Client: The target is bacterial adenylate kinase: MRILFLGPQGSGKGTQAKKLHDKTGLPHLSSGDLLRQAVADGTPAGKRAKQYMEAGKLVPDDVLIAMFGERLPKPEYNGGYILDGFPRNLAQAKALDVLLSHLNQPLTHVLNLTIDDGVAMERMTGRRICSNKSCGAIYHIKTAPPKHDAICDLCGSVLMQRSDDTPEACRERLKIYHDETEPLVSYYQAKHILHVVDANADPETVFAKIAEALKLEKMSAK

The starting minibinder is: RTEADVIRVGYELFFELPDKERERFRIDDPEEDMIARVGRLLREEFPEYSEDQLAEIERLLYESI

Here is the predicted structure of the unmutated complex.
């Protein structure tokens, strides 16, 4: 199975990708990790990317696609994989499909995690992070609260809201996501590989829906 | 300082932040959360830039990371 996760910030996309990795053993591949690894390894595409970054230029899509072209033929991906964070727009999706067609490895499933904008806003604005930077624990005032109000369960430091989790900042990020994603969703729906997953539920309920869409064995709720 | 300086520092911050494995343990959307953290640090580093300018650069970095 070659799976792509789509979903806005607050959808629980990362949590679901981790659960799917734990259940299936499929390697989780993100574009950010791909970029870091290619640069560290000094691959041909990694060297190209480094030149752009050092010049203060955005890494172009053809370099990102070249990184996938270097990585996906490796034996660890023969059984499939879970993509997250790329493609993020229609141009990237078309370029990726050209590469995957060349490799005879088309995507098999696209999981579109949907949430109401109000739920996404609540999840983002309700986040609290441990003020101890070496801890990094994340909580939510409603869905994953600390045992003691405003206190980290792991290290006892004060919890705080990030300055970029304000309602205005979060609304702007959601607007950008919807503007970029609607053509992308339509593209994959036309290919008959899109699965819409209602992510307004708890993580275990959402994962059960994903497992059903992928036709996995019946999942434990734990 | 120029837009190229902002972009270069954005990538540097992305490479300096903790390994994805360490952050996955407690982060719901780790990749998007990482890019949001870069954006926050850019706002601290480049206070001379408007919110509209930094938001656009953050969006472009998000598409290239």
């Amino acid at each position: 199975m070659r799976i792509l996760f789509l979903g806005p910030q607050g959808s629980g996309k990362g949590t679901q990708a981790k659960k799917l990795h734990d259940k299936t053993g499929l390697p989780h591949l993100s574009s950010g990790d791909l970029l870091r690894q290619a640069v560290a390894d000094g691959t041909p595409a990694g060297k190209r990317a480094k030149q752009y970054m050092e010049a203060g230029k955005l890494v172009p899509d053809d370099v990102l696609i070249a990184m996938f072209g270097e990585r996906l033929p490796k034996p660890e991906y023969n059984g499939g994989y879970i993509l997250d964070g790329f493609p993020r727009n229609l141009a990237q999706a078309k370029a990726l499909d050209v590469l995957l067609s060349h490799l005879n490895q088309p995507l098999t499933h696209v999981l579109n995690l949907t949430i109401d904008d109000g739920v996404a806003m609540e999840r983002m604005t309700g986040r609290r992070i441990c003020s101890n930077k070496s801890c990094g624990a994340i909580y939510h005032i409603k869905t994953a609260p600390p045992k003691h109000d405003a206190i980290c369960d792991l290290c006892g430091s004060v919890l705080m809201q990030r300055s970029d989790d304000t309602p205005e900042a979060c609304r702007e990020r959601l607007k950008i996501y919807h503007d970029e994603t609607e053509p992308l969703v339509s593209y994959y729906q036309a290919k008959h590989i899109l699965h819409v997953v209602d992510a307004n539920a708890d993580p275990e309920t959402v994962f059960a829906k994903i497992a059903e869409a992928l036709k996995l064995e019946k999942m434990s709720a734990k | 300082r120029t837009e190229a300086d902002v972009i270069r520092v954005g990538y540097e911050l992305f490479f300096e932040l903790p390994d994805k494995e360490r952050e996955r343990f407690r982060i719901d959307d780790p990749e998007e959360d990482m890019i949001a953290r870069v954006g926050r640090l850019l706002r601290e580093e480049f206070p001379e830039y408007s919110e509209d300018q930094l938001a656009e650069i953050e969006r472009l970095l998000y598409e290239s990371i």

Consultant: All structures and outcomes here are computed predictions, untested by experiment.

Client: Round one is Y11L. The binder's Y11 lies against target M53, L58 and V59 and hydrogen-bonds to the V59 backbone. What happens?

Consultant: Predicted affinity falls sharply, and the binder cannot be placed reliably. Leucine probably lacks both the reach and the hydroxyl this patch needs. The start remains the running best.

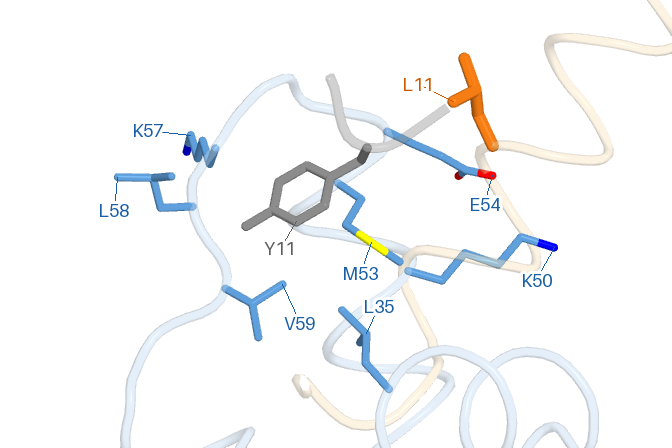
Y11L is overlaid on the earlier pose near target M53, L58 and V59, with the old side chain gray, the new orange and target residues blue. Dashes in these pictures mark polar contacts in a single prediction; the text follows the consensus of the predictions, so the two can differ.

Client: Next come A4I and R59A. Binder A4 touches target G56, while R59 grazes target I176 and E180.

Consultant: Predicted affinity is about unchanged, so neither is kept. I4 still meets G56 and A59 has no stable contact, suggesting that neither original side chain is critical.

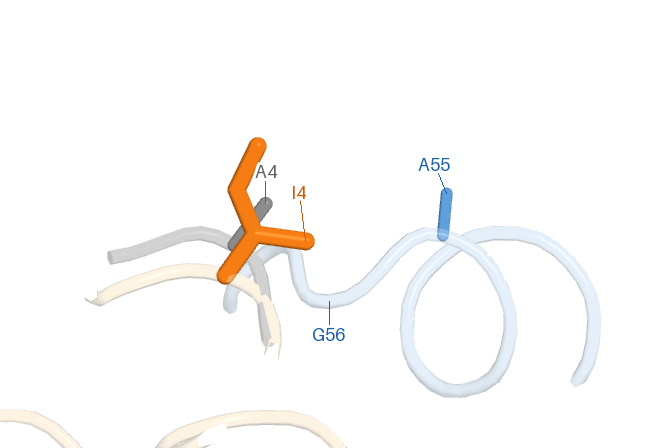
A4I is shown beside target A55 and G56.

Client: What about I7Q with E32N? Binder I7 rests on target G56, K57 and L58; E32 touches target Q9 and forms a salt bridge with K13.

Consultant: This variant is far less likely to bind, by the model, and has no dependable pose. Lost hydrophobic packing, lost charge pairing or both could be responsible.

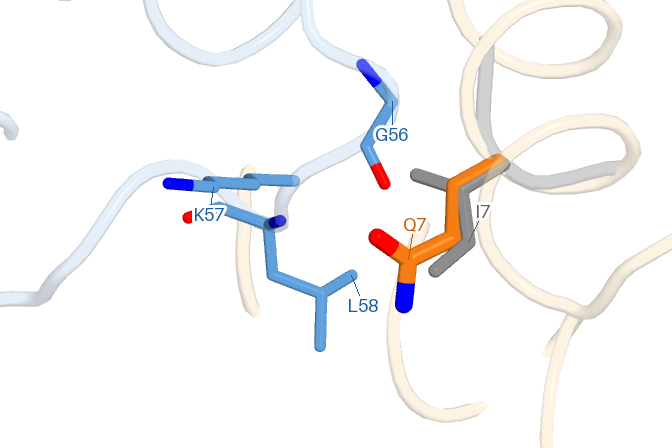
I7Q is overlaid on the earlier pose near target G56, K57 and L58.

Client: Round four pairs R8V with L61S. Binder R8 contacts target E54, and L61, in the third helix, contacts target L58.

Consultant: The pair is predicted to weaken binding greatly, leaving the pose uncertain. Serine may remove hydrophobic cover from L58, and valine may suit the first helix poorly, but their effects cannot be separated.

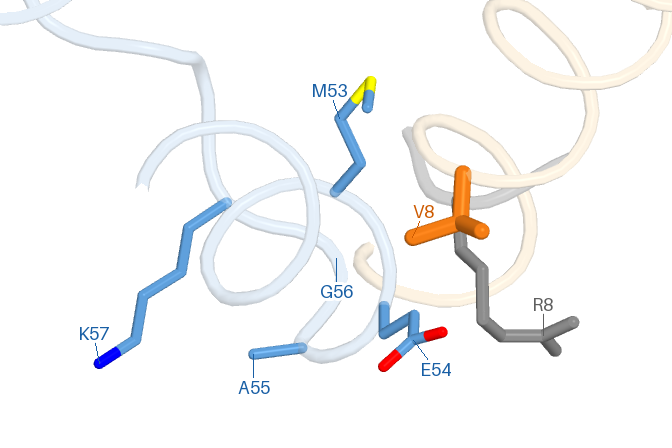
R8V is overlaid on the earlier pose near target M53 and E54.

Client: And R26Y with D28P, in the binder's loop? R26 brushes target I138; D28 touches target G12 and hydrogen-bonds to T15 through both backbone and side chain.

Consultant: Predicted affinity decreases, and no clear pose emerges. Proline has neither a backbone NH nor a carboxylate, which could cost those bonds, though R26Y may contribute.

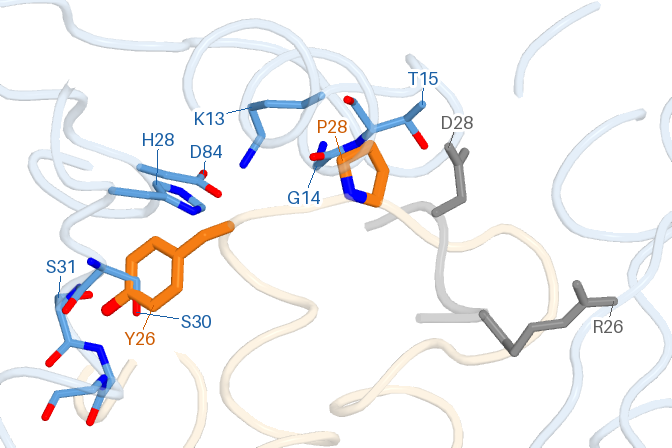
R26Y and D28P are overlaid on the earlier pose, with target K13, G14 and T15.

Client: Round six changes that aspartate again, with D28M plus E31A. Binder E31 hydrogen-bonds to target S30.

Consultant: There is little change in predicted affinity, and neither mutation is kept. M28 settles against target G10 and R127, while A31 only skims target R88. Either the lost hydrogen bonds are dispensable or the new packing compensates, so losing the carboxylate alone seems unlikely to explain the previous round.

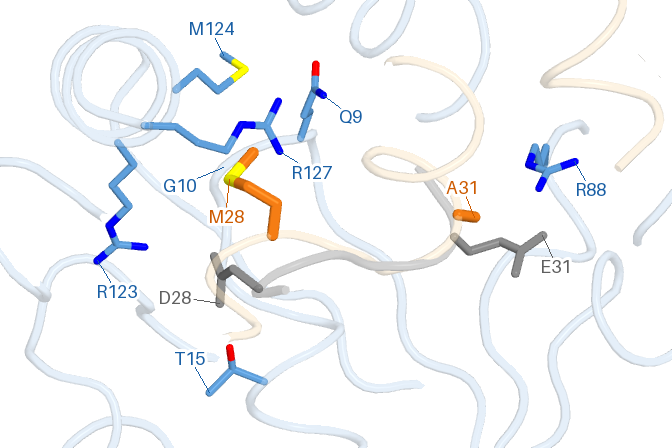
D28M and E31A appear with target G10, T15, R88 and R127.

Client: How does F15W fare? Binder F15 sits against target L35, R36, V39 and M53.

Consultant: Predicted affinity holds roughly level, so F15 stays. Tryptophan keeps the R36 and V39 contacts; the patch seems to tolerate a larger ring without rewarding it.

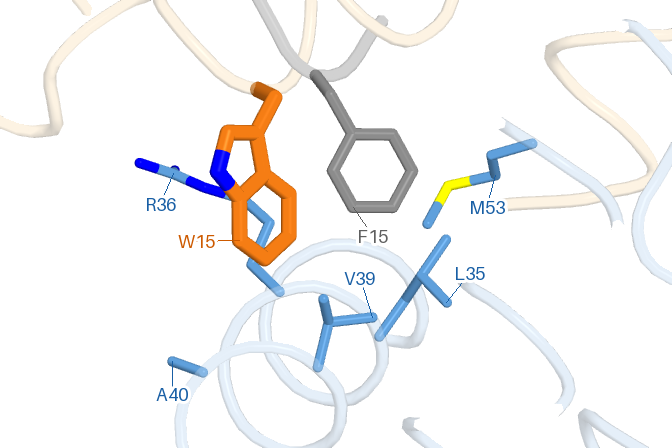
F15W is shown beside target L35, R36 and V39.

Client: And next door, F14R? Binder F14 lies on target G32 and R36, and its backbone hydrogen-bonds to R36.

Consultant: It is predicted to impair binding severely, with no trustworthy pose. Arginine probably sacrifices aromatic packing while bringing positive charge close to R36.

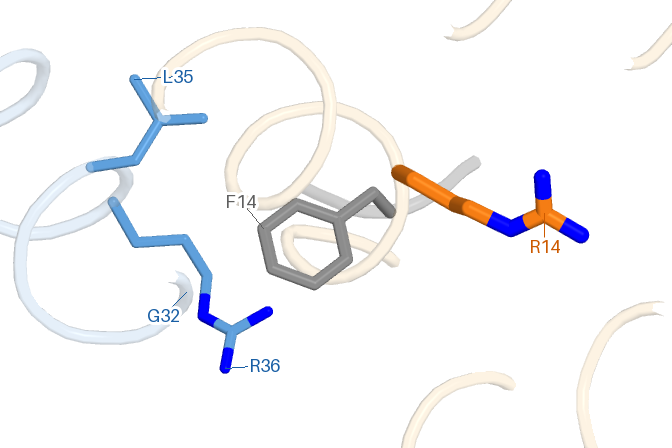
F14R is overlaid on the earlier pose near target G32, L35 and R36.

Client: Round nine combines A36Q and I65H. Binder A36 lightly touches target Q9, R162 and D164; the terminal I65 hydrogen-bonds through its backbone to target S31 and G32.

Consultant: Predicted affinity falls steeply, so the start is still the running best. The pose is unresolved, but either polar replacement might fit poorly in a confined space.

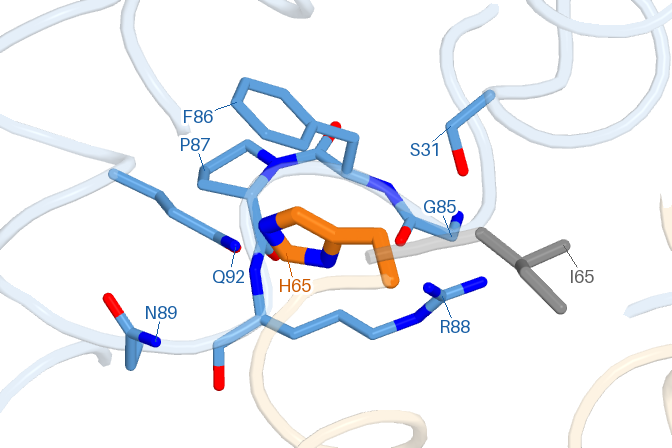
I65H is overlaid on the earlier pose near target S31, F86 and R88.

Client: What does E63F do? Binder E63, in the third helix, sits near the similarly charged target E180 and makes a backbone hydrogen bond to target Q92.

Consultant: Predicted affinity rises greatly, making this the running best. F63 keeps that bond and nestles against target R88, N89, I176 and E180. The ring likely adds buried surface while removing repulsion between two acids.

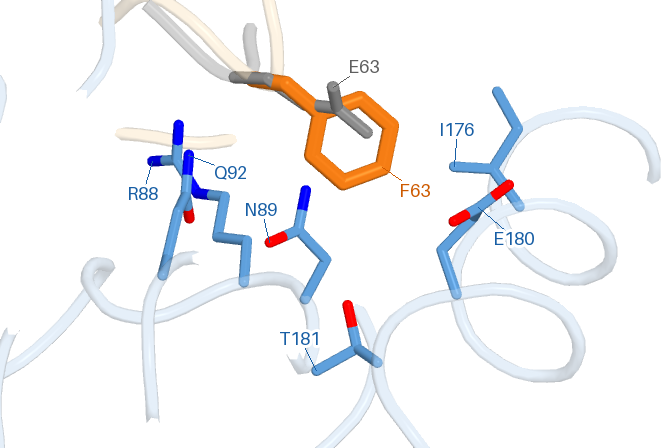
E63F is shown among target R88, N89, Q92, I176 and E180.

Client: Then come P18M and I27G. Binder P18, in the first helix, has no lasting target contact, and I27, in the loop, now only grazes target R127.

Consultant: Together they are predicted to improve binding, and both carry forward. M18 reaches target D33, while G27 has no steady partner. Binder D19 gains a salt bridge to target R36 as F14 loses its contacts there. Replacing proline may regularize the helix, and glycine may relax the loop, but neither can be credited alone.

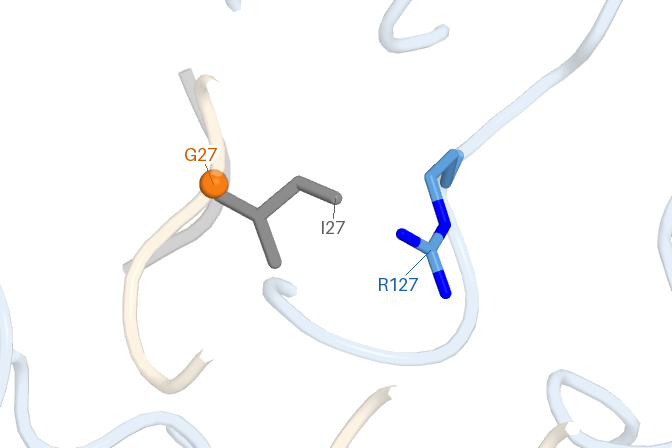
I27G is shown with target R127.

Client: Round twelve is R22L with S64D. Binder R22 forms a salt bridge with target D33, and S64 touches target L58.

Consultant: By the model, this version is much less likely to bind, and it is dropped. The pose shifts and L22 loses the bridge. D64 still touches L58 and hydrogen-bonds to the target's V59 backbone, but lies near target D61. That repulsion, the missing bridge or both may outweigh the new bond.

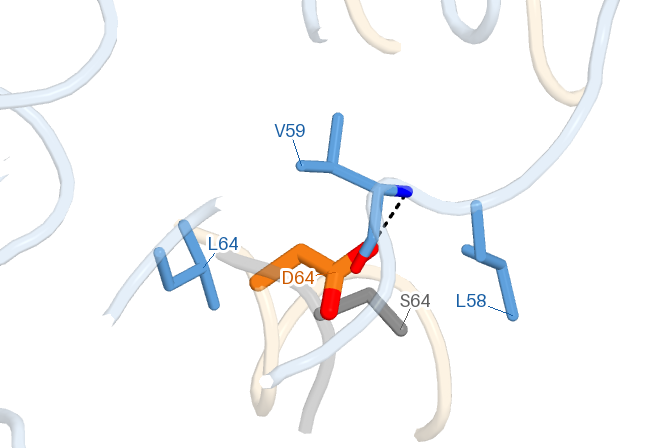
S64D is shown beside target L58, V59 and L64.

Client: What about R8Q alone, where the binder's arginine leans on target E54?

Consultant: Predicted affinity hardly moves, so R8 remains. Glutamine also contacts E54, suggesting that positive charge is unnecessary here. That leaves open whether valine or L61S caused the loss in round four.

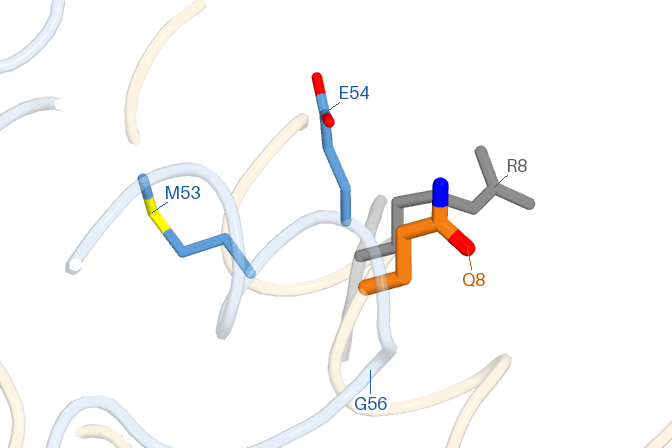
R8Q is shown beside target M53, E54 and G56.

Client: And D19E? Binder D19 has that salt bridge with target R36.

Consultant: The variant is about as likely to bind, by the model, and is not kept. E19 makes no consistent contact, while binder R40 now meets target D164. The bridge may contribute little, or changes elsewhere may offset its loss.

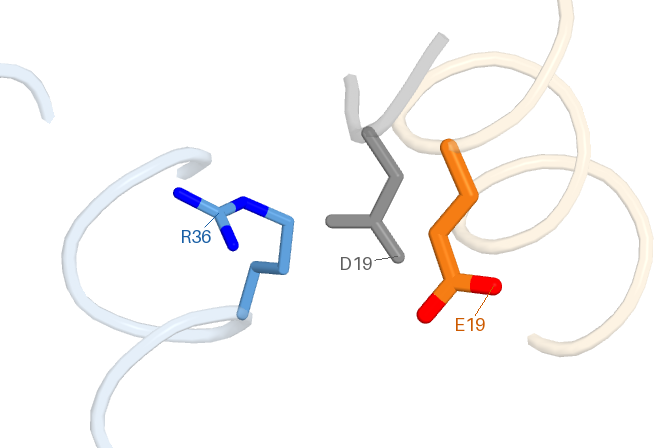
D19E is shown with target R36.

Client: Round fifteen is R37E, in the second helix. Binder R37 just brushes target D164.

Consultant: Predicted affinity increases, and the mutation is kept. E37 forms a salt bridge with target R162, while binder D33 loses its own bridge to that residue. R37 sits near R162 in the round ten structure, so reversing the charge plausibly turns repulsion into attraction.

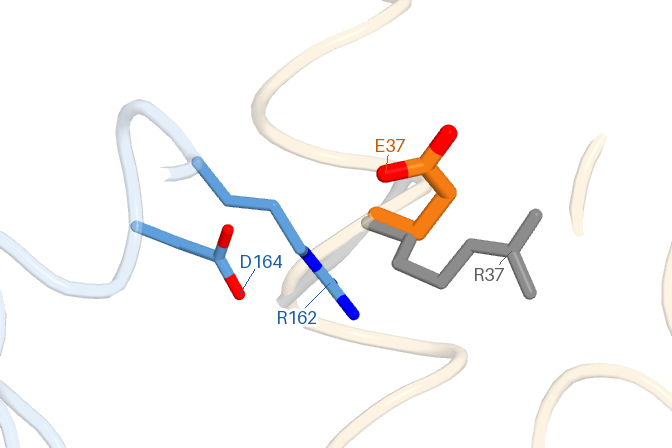
R37E is shown beside target R162 and D164.

Client: Which design is best overall?

Consultant: The one carrying P18M, I27G, R37E and E63F. Its interface is confidently modelled, and its predicted affinity is far above the start's: RTEADVIRVGYELFFELMDKERERFRGDDPEEDMIAEVGRLLREEFPEYSEDQLAEIERLLYFSI

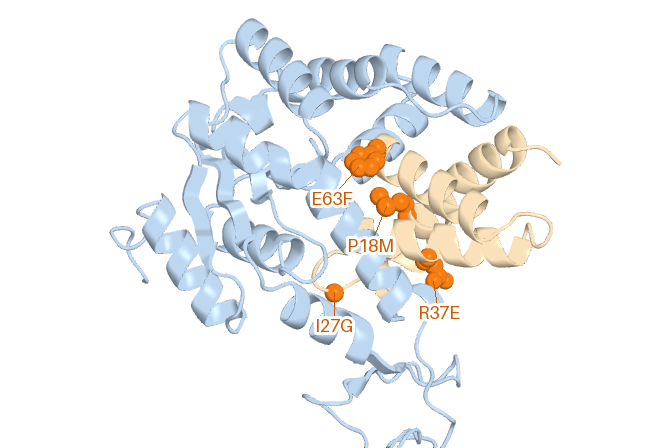
The final complex shows the target in pale blue and the binder in pale orange, with side chains that differ from the start as orange spheres.

Client: So what does this target want from a binder?

Consultant: The predictions favor a hydrophobic, largely aromatic first helix: Y11 against target M53, L58 and V59, F14 over target G32, and a large ring at binder position 15. In the third helix, they favor phenylalanine at 63, against target R88 and I176, and in the second, an acid at 37 facing target R162.

Evidence from paired mutations is less certain, but supports M18 with G27, hydrophobic residues at binder positions 7, 61 and 65, and salt bridges from binder R22 and E32 to target D33 and K13, respectively. Binder positions 4, 8, 19, 28, 31 and 59 tolerate at least one substitution.

The predictions argue against leucine at 11, arginine at 14 and an acid beside target E180, and more tentatively against proline at 28 or an acid at 64, near target D61.